The starting design was a 74-residue minibinder that lay with two of its helices against a largely helical face of VapC, the tRNA(fMet)-specific endonuclease from Asticcacaulis taihuensis. All the structures and binding outcomes described here were computed, not measured.

Target sequence: MIYLLDTNLVSHIIRDDIPGLRQRLKQTAALHDIAVSAISAGELFYGLARRGHPKVMTQGIEAMLASVSILPWTEDTARQYGQLRATCETSGINLTLSDMMIAAQAVTAKAILVSRDRAFVHLKAHLQVEDWIG

Starting binder sequence: SPPIVRLFSFLVKGMYEFAKKEVEKRGKNSPLAKLFKRKLRKYVEPFSPVLEVAPGDKELKDILEKSKKFLKEN

The predicted pose of the binder on its target:
């Protein structure tokens, strides 16, 4: 099974600021595949660039991204995104465009999306969502 | 140590302990032992170069050395 971490979850895991979250990641990673979106990877690279590419942090982030799957933006993902965005608009679901893009990647990859954002509950007909924070 | 390095040490240590326990319990050829060894390699290989830029990180050095020895022997 593939577990796709949203951008906020990745940040919490790196900072170690949520009790039990790193333990949950460790146990899941032992049996399953961990993924991040290319969009989340882009946000991590932006954070490095705005800080002047500090050497240890840059190497650590690059090593982390090499140890997980980075889900690409494909034509199939674009088709899923169009359908999800239209659904969100007609249903009044309050997601950012980047969150809708990440959800489309989860649907396309048949991944479990790991997110705290309750707005994803409205998309449970299209994707599996887990909240590791509570 | 920077938070990203501590996260990596934590994950490598976790995969090492899972692999070690399974090898002790069921032998090195069990399906779970093989899975946990693959996971351990997946983390060890990309993180070994980080030690070159953080050479004073004893925890990272120790767990990478233990993990490489374990994988070679099992």
């Amino acid at each position: 099974m593939i577990y796709l971490l949203d951008t906020n979850l990745v940040s919490h895991i790196i900072r170690d600021d949520i009790p039990g979250l790193r333990q949950r990641l460790k146990q899941t990673a032992a049996l399953h595949d961990i993924a991040v979106s290319a969009i989340s990877a882009g946000e991590l690279f932006y954070g490095l660039a705005r800080r002047g590419h500090p050497k240890v942090m840059t190497q650590g982030i690059e090593a982390m991204l090499a140890s997980v799957s980075i889900l690409p933006w494909t034509e199939d993902t674009a088709r899923q995104y169009g359908q999800l965005r239209a659904t969100c608009e007609t249903s009044g679901i309050n997601l950012t465009l980047s969150d809708m893009m990440i959800a489309a990647q989860a649907v396309t990859a048949k991944a479990i999306l790991v997110s705290r954002d309750r707005a994803f509950v409205h998309l449970k007909a299209h994707l599996q969502v887990e909240d590791w924070i509570g | 140590s920077p938070p990203i390095v501590r996260l990596f040490s934590f994950l490598v240590k976790g995969m090492y302990e899972f692999a070690k326990k399974e090898v002790e319990k069921r032998g090195k050829n069990s399906p779970l032992a093989k899975l946990f060894k693959r996971k351990l390699r997946k983390y060890v290989e990309p993180f070994s170069p980080v030690l070159e830029v953080a050479p004073g990180d004893k925890e990272l050095k120790d767990i990478l050395e233990k993990s490489k020895k374990f994988l070679k022997e099992n």

On the binder's first helix, Ile4 sat among the target's Ile14, Gly60, Ile61 and Met64, and Leu7 met the target's Ile13, Ile14 and Arg22. The binder's Phe10, Leu11, Met15 and Phe18 continued along the target helix that runs from Arg22 to Ala30. On the binder's second helix, Lys39 formed a salt bridge with the target's Asp33 and hydrogen bonds to the backbone of its Ala29 and His32. Binder residues Tyr43, Pro46, Phe47 and Val50 covered the target from Gln59 to Ser67. This design was the initial baseline, the running best from which each candidate was made and against which it was judged.

The first candidate combined G14A and F18H and was a far poorer predicted binder. It had no reliable pose, so only the old contacts offer clues. In the binder's first helix, Gly14 had grazed the target's Lys26, while Phe18 had rested on that lysine and the target's Ala30. An added methyl group may have crowded the helices, or histidine may have been too polar to replace phenylalanine.

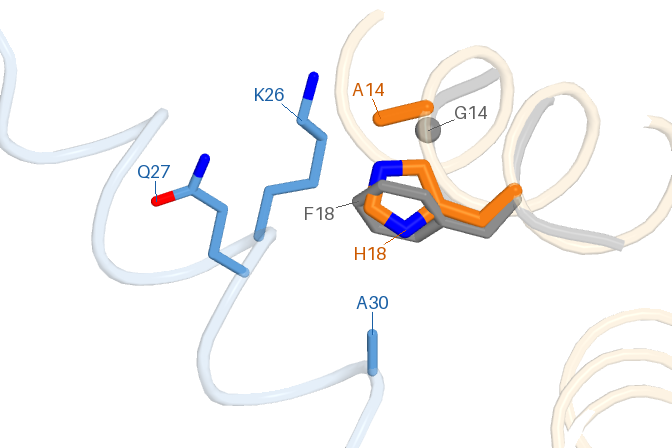
F18H and G14A laid onto the baseline pose near the target's Lys26, Gln27 and Ala30, with old side chains in gray, new ones in orange and target residues in blue. The close-ups each come from a single predicted structure, whose polar contacts are dashed; the discussion ignores those that don't recur across predictions.

L7W with K39Y was predicted to diminish binding sharply, and the model could not place the binder with confidence. Tryptophan may have been too large for the space Leu7 filled beside the target's Ile13 and Ile14. Tyrosine, being uncharged, could not reproduce the salt bridge to the target's Asp33.

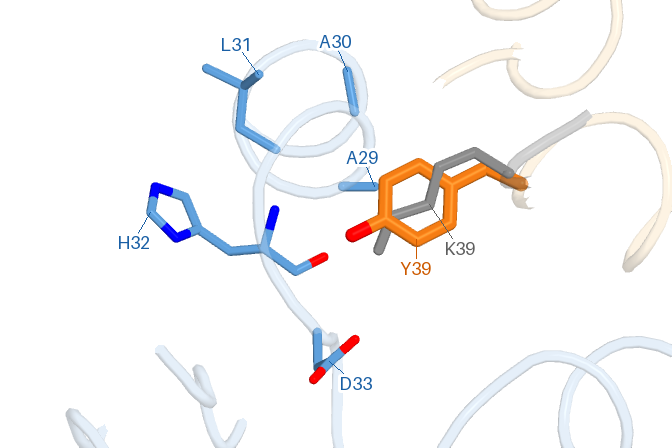
K39Y laid onto the baseline pose, beside target residues Ala29 to Asp33.

Pairing L7N with F18V also gave a much poorer predicted binder. The binder's Asn7 hydrogen-bonded to the backbone of the target's Ile13 but gave up leucine's nonpolar packing. Its Val18 still reached the target's Ala30, though no longer Lys26. A new hydrogen bond apparently did not make up for the lost packing.

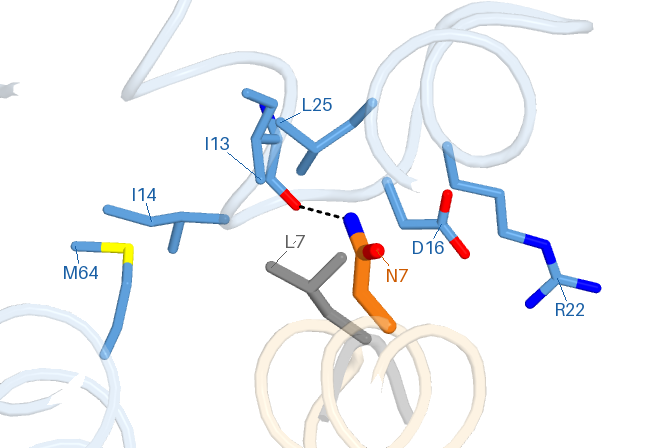
L7N among the target's Ile13, Ile14, Arg22 and Met64.

F36Y and A54G together were predicted to diminish binding. On the binder's second helix, Tyr36 kept phenylalanine's contacts with the target's Ala30 and Leu31, and Gly54, in a loop, brushed the target's Val56 as alanine had. Elsewhere, the binder's Pro46, Val50 and Val53 lost contacts while residues near its N terminus gained some. That suggests a small shift in pose, but the contacts at the changed positions do not explain the result.

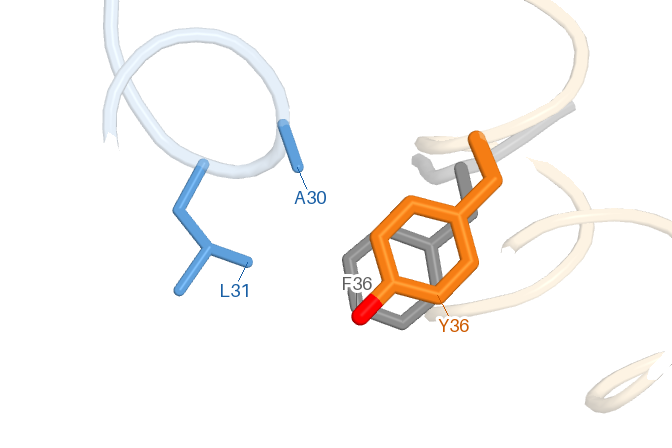
F36Y beside the target's Ala30 and Leu31.

With G14E and M15Q, predicted binding fell steeply and no dependable pose emerged. Glutamate might seem a good partner for the target's Lys26, but there may have been no room for a side chain at binder position 14. Glutamine also put a polar amide where the binder's Met15 had lain against the target's Lys26, Ala29 and Ala30.

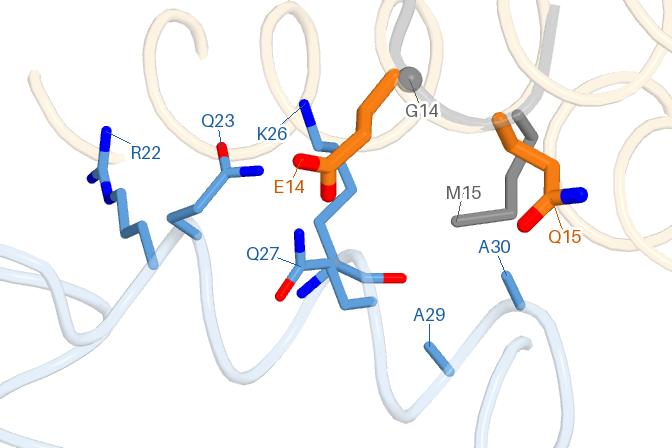
M15Q and G14E laid onto the baseline pose, near the target's Lys26, Ala29 and Ala30.

The candidate carrying I4T and Y43V was a far poorer predicted binder, again with an uncertain placement. Threonine is smaller and more polar than isoleucine, so it probably suited the hydrophobic patch around the target's Ile14, Ile61 and Met64 less well. Valine may have been too short to reach the target's Ser67 as the binder's Tyr43 had.

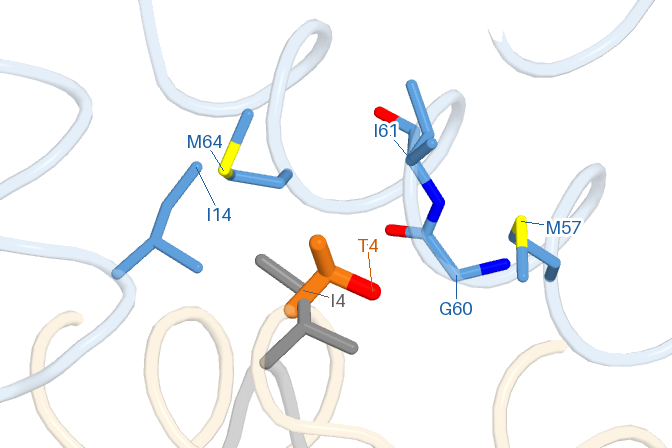
I4T with the target's Ile14, Gly60, Ile61 and Met64.

F8L with K21E was predicted to boost binding greatly. On the binder's first helix, Phe8 had made no lasting contact with the target, whereas Leu8 packed against the target's Met64. The binder's Phe47 also gained the target's Ser67, although its Leu11 lost the target's Lys26. Leucine plausibly fitted where the rigid ring could not. Binder position 21 had no stable target contact before or after, but its charge reversal may still have contributed. Both changes entered the baseline.

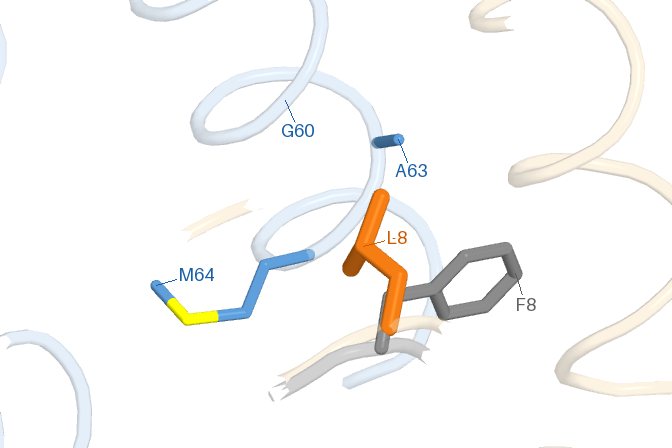
F8L next to the target's Gly60, Ala63 and Met64.

Adding V12A and P46A produced a better predicted binder. Binder position 12 stayed clear of the target. Just before the change, the binder's Pro46 had touched only the target's Ala66, and Ala46 reached Ser67 as well. Alanine restores a backbone hydrogen-bond donor that proline lacks, which may have steadied the second helix. The first helix adjusted too: Leu7 exchanged the target's Ile14 for Met64, and Leu11 regained the target's Lys26 as Met15 lost it. Neither change can be credited alone, and both were carried forward.

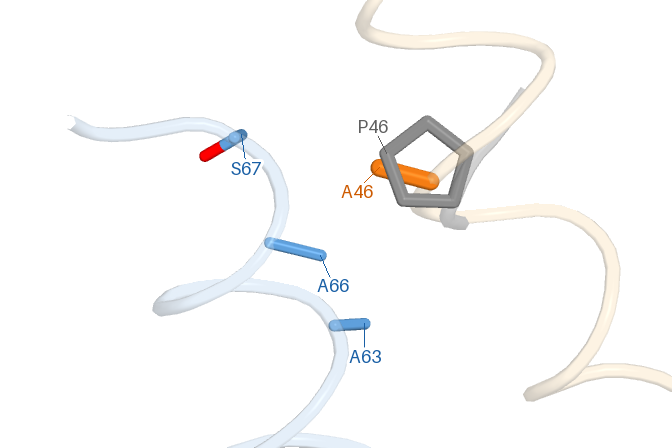
P46A facing the target's Ala63, Ala66 and Ser67.

L7F and K39Q were predicted to diminish binding severely. The binder's Phe7 kept leucine's contacts and added the target's Leu25, but the binder's Leu11 lost hold of both Leu25 and Lys26, as though displaced by the ring. Gln39 retained the hydrogen bond to the backbone of the target's Ala29 but lost the one to His32, along with the Asp33 salt bridge. An amide seemed to do only part of lysine's job.

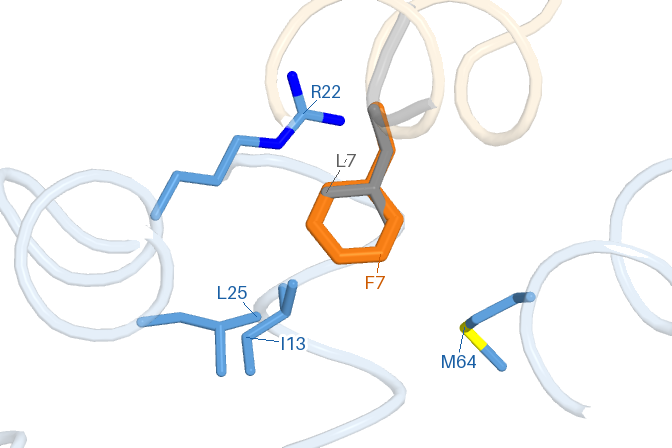
L7F among the target's Ile13, Arg22, Leu25 and Met64.

A much poorer predicted binder came from I4R with A46M. The binder's Arg4 touched only the target's Ile14, abandoning Gly60, Ile61 and Met64, and the binder's Leu8 lost Met64 too. Like threonine, arginine was probably too polar for this patch. On the second helix, Met46 kept the target's Ser67 but not Ala66.

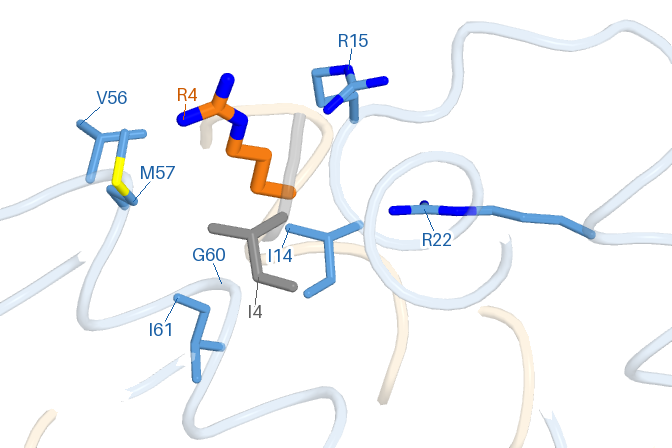
I4R near the target's Ile14, Arg22, Gly60 and Ile61.

P3N plus L11Y was predicted to diminish binding. The binder's Asn3 preserved the backbone hydrogen bond to the target's Arg22 and added a bond to the backbone of its Arg15. Tyr11 met the target's Leu25 and Lys26 just as leucine had, but the binder's Ile4 slipped off the target's Met64. The larger ring may have nudged the first helix, though the cause is uncertain.

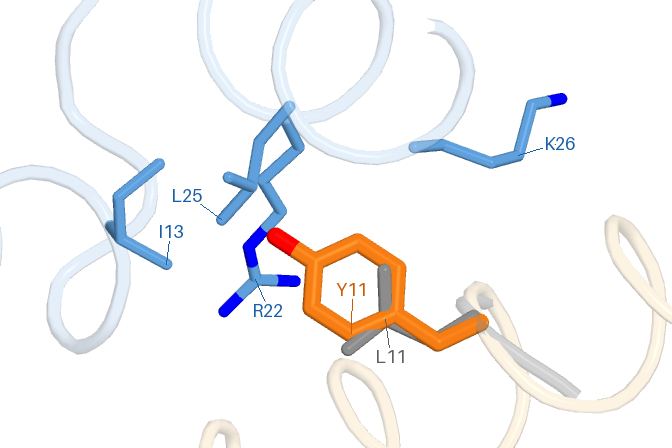
L11Y against the target's Leu25 and Lys26, with Ile13 and Arg22 nearby.

A46V with D62E left predicted binding about the same, so the baseline stood. The binder's Val46 touched the target's Ala66 and Ser67 as alanine had, suggesting room for a slightly larger side chain. Binder position 62, on the third helix, made no steady contact with either acidic residue in place.

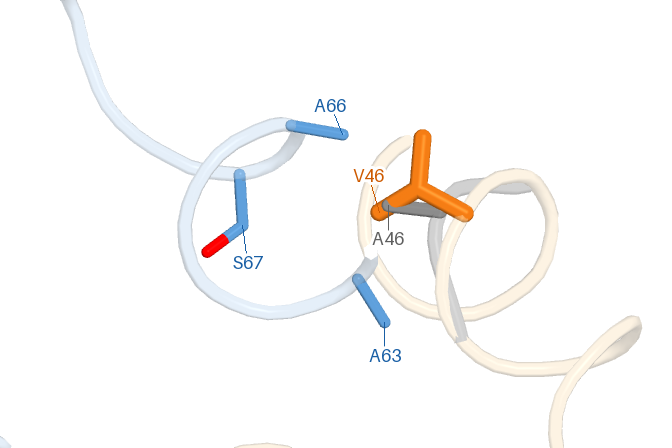
A46V facing the target's Ala63, Ala66 and Ser67.

R6Y and P49L likewise made little difference to predicted binding and were not kept. Tyrosine removed the positive charge that the binder's Arg6 had held near the target's Arg22, but made only glancing contact. The binder's Leu49 skimmed the target's Gln59, as proline had. The like-charge pairing may have cost little, or any relief was offset when the binder's Leu7 and Ala46 lost the target's Met64 and Ser67, respectively.

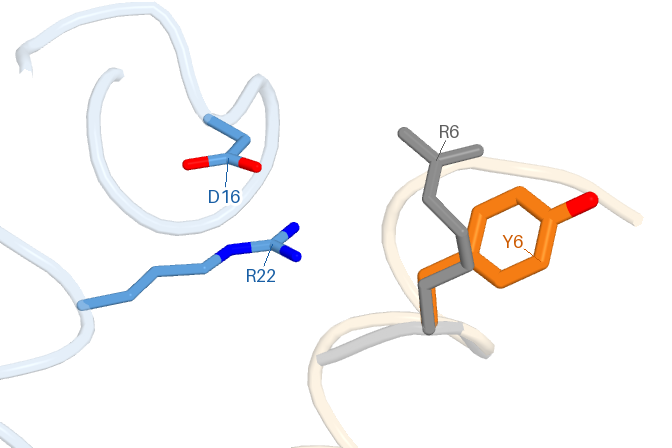
R6Y near the target's Asp16 and Arg22.

The L7M and L35F candidate was a poorer predicted binder. The binder's Met7 kept leucine's partners and added the target's Ile14, while Phe35 stayed on the target's Leu31. The binder's Lys39 lost its packing against the target's Ala30. These small differences do not clearly account for the decline, although methionine's greater flexibility could have carried a cost.

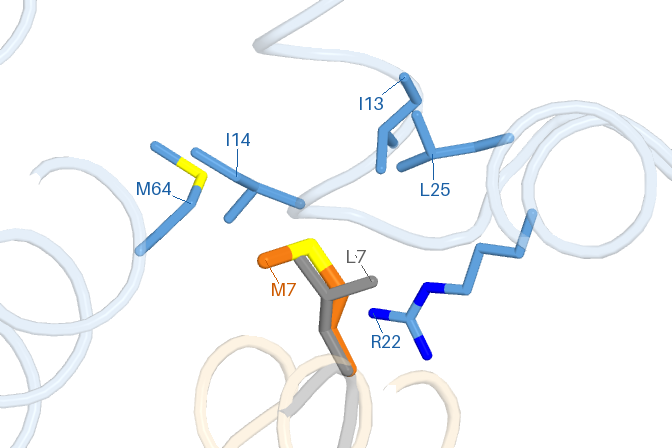
L7M among the target's Ile13, Ile14, Arg22 and Met64.

K39D with Y43H was predicted to diminish binding markedly. The binder's Asp39 kept none of lysine's interactions, and His43 only grazed the target's Ser67. Aspartate is short, has no side-chain donor for backbone carbonyls and shares the charge of the target's Asp33, all likely drawbacks at this site.

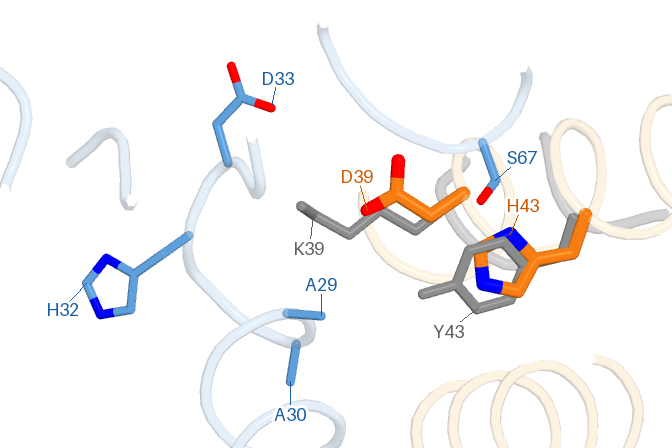
K39D and Y43H with the target's Ala29, His32, Asp33 and Ser67.

Combining L8Q and F47H yielded a far poorer predicted binder. The binder's Gln8 traded packing on the target's Met64 for a hydrogen bond to the backbone of its Gly60. His47 remained on the target's Ala63 but lost Ser67. Both changes brought polar groups to a mostly nonpolar surface, where shedding their bound water may have been costly.

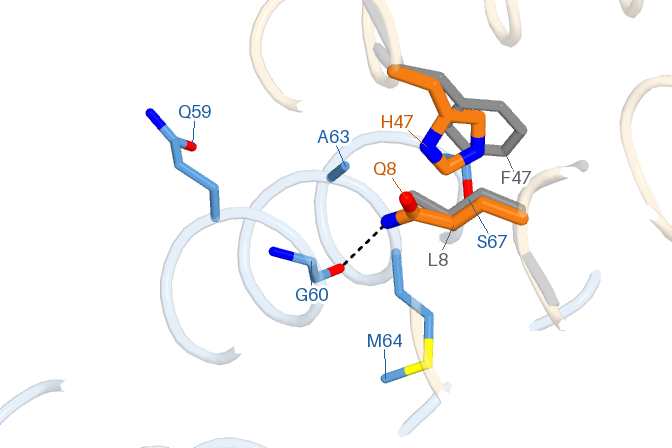
L8Q and F47H along the target's Gly60, Ala63, Met64 and Ser67.

G14A with V50P was predicted to diminish binding drastically, leaving no trustworthy pose. Proline may have distorted the second helix where the binder's Val50 had leaned on the target's Gln59. However, each candidate that replaced the binder's Gly14 had lost its pose, whatever the accompanying change, which points to a tight fit there.

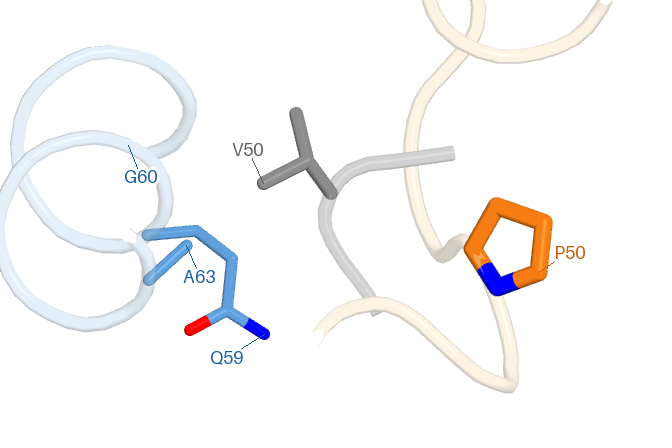
V50P laid onto the baseline pose, beside the target's Gln59, Gly60 and Ala63.

For P3L with F10L, predicted binding was essentially unchanged, and the baseline was retained. The binder's Leu3 touched the target's Arg15 and kept the backbone hydrogen bond to Arg22, which needs no particular side chain. Leu10 held the target's Arg22 and Lys26 but not Gln23, so an aromatic ring appeared dispensable.

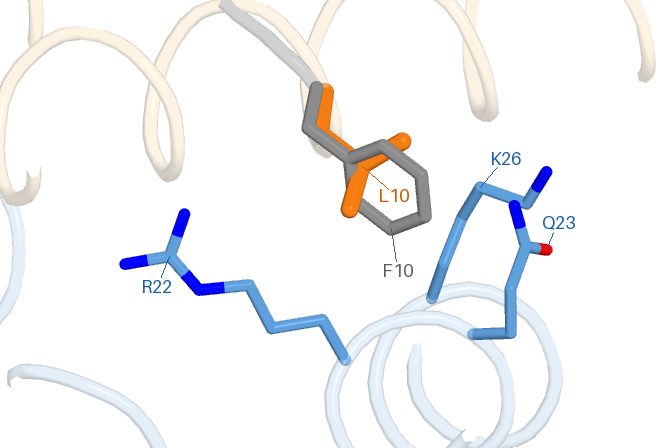
F10L beside the target's Arg22, Gln23 and Lys26.

The best design overall carried F8L, V12A, K21E and P46A. It was a far better predicted binder than the starting design, with a confidently modelled interface.

Final binder sequence: SPPIVRLLSFLAKGMYEFAKEEVEKRGKNSPLAKLFKRKLRKYVEAFSPVLEVAPGDKELKDILEKSKKFLKEN

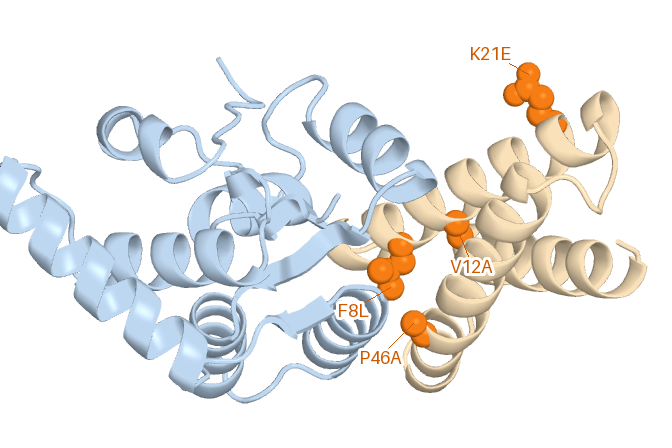
The final complex, with the target in pale blue, the binder in pale orange and the side chains that differ from the start as orange spheres.

Because changes came in pairs, the preferences at single positions are inferences. The predictions favor a binder with aliphatic side chains, Ile4, Leu7 and Leu8, on the target patch formed by Ile13, Ile14, Ile61 and Met64. Along the target's Lys26 to Ala30, they favor the binder's nonpolar Leu11, Met15 and Phe18, with glycine at position 14. They also favor the binder's Lys39, long and positive enough to reach the target's Asp33 and the nearby backbone. Against the target's Ala63 to Ser67, the preferred binder residues were Tyr43, Phe47 and a small alanine or valine at 46. Binder positions 3, 6, 10, 49 and 62 appeared more forgiving. The predictions argue against polar replacements in the hydrophobic core of the interface, even those that add a hydrogen bond, and against aromatic rings at binder positions 7, 8 and 11, any side chain at 14, or loss of the positive charge at 39.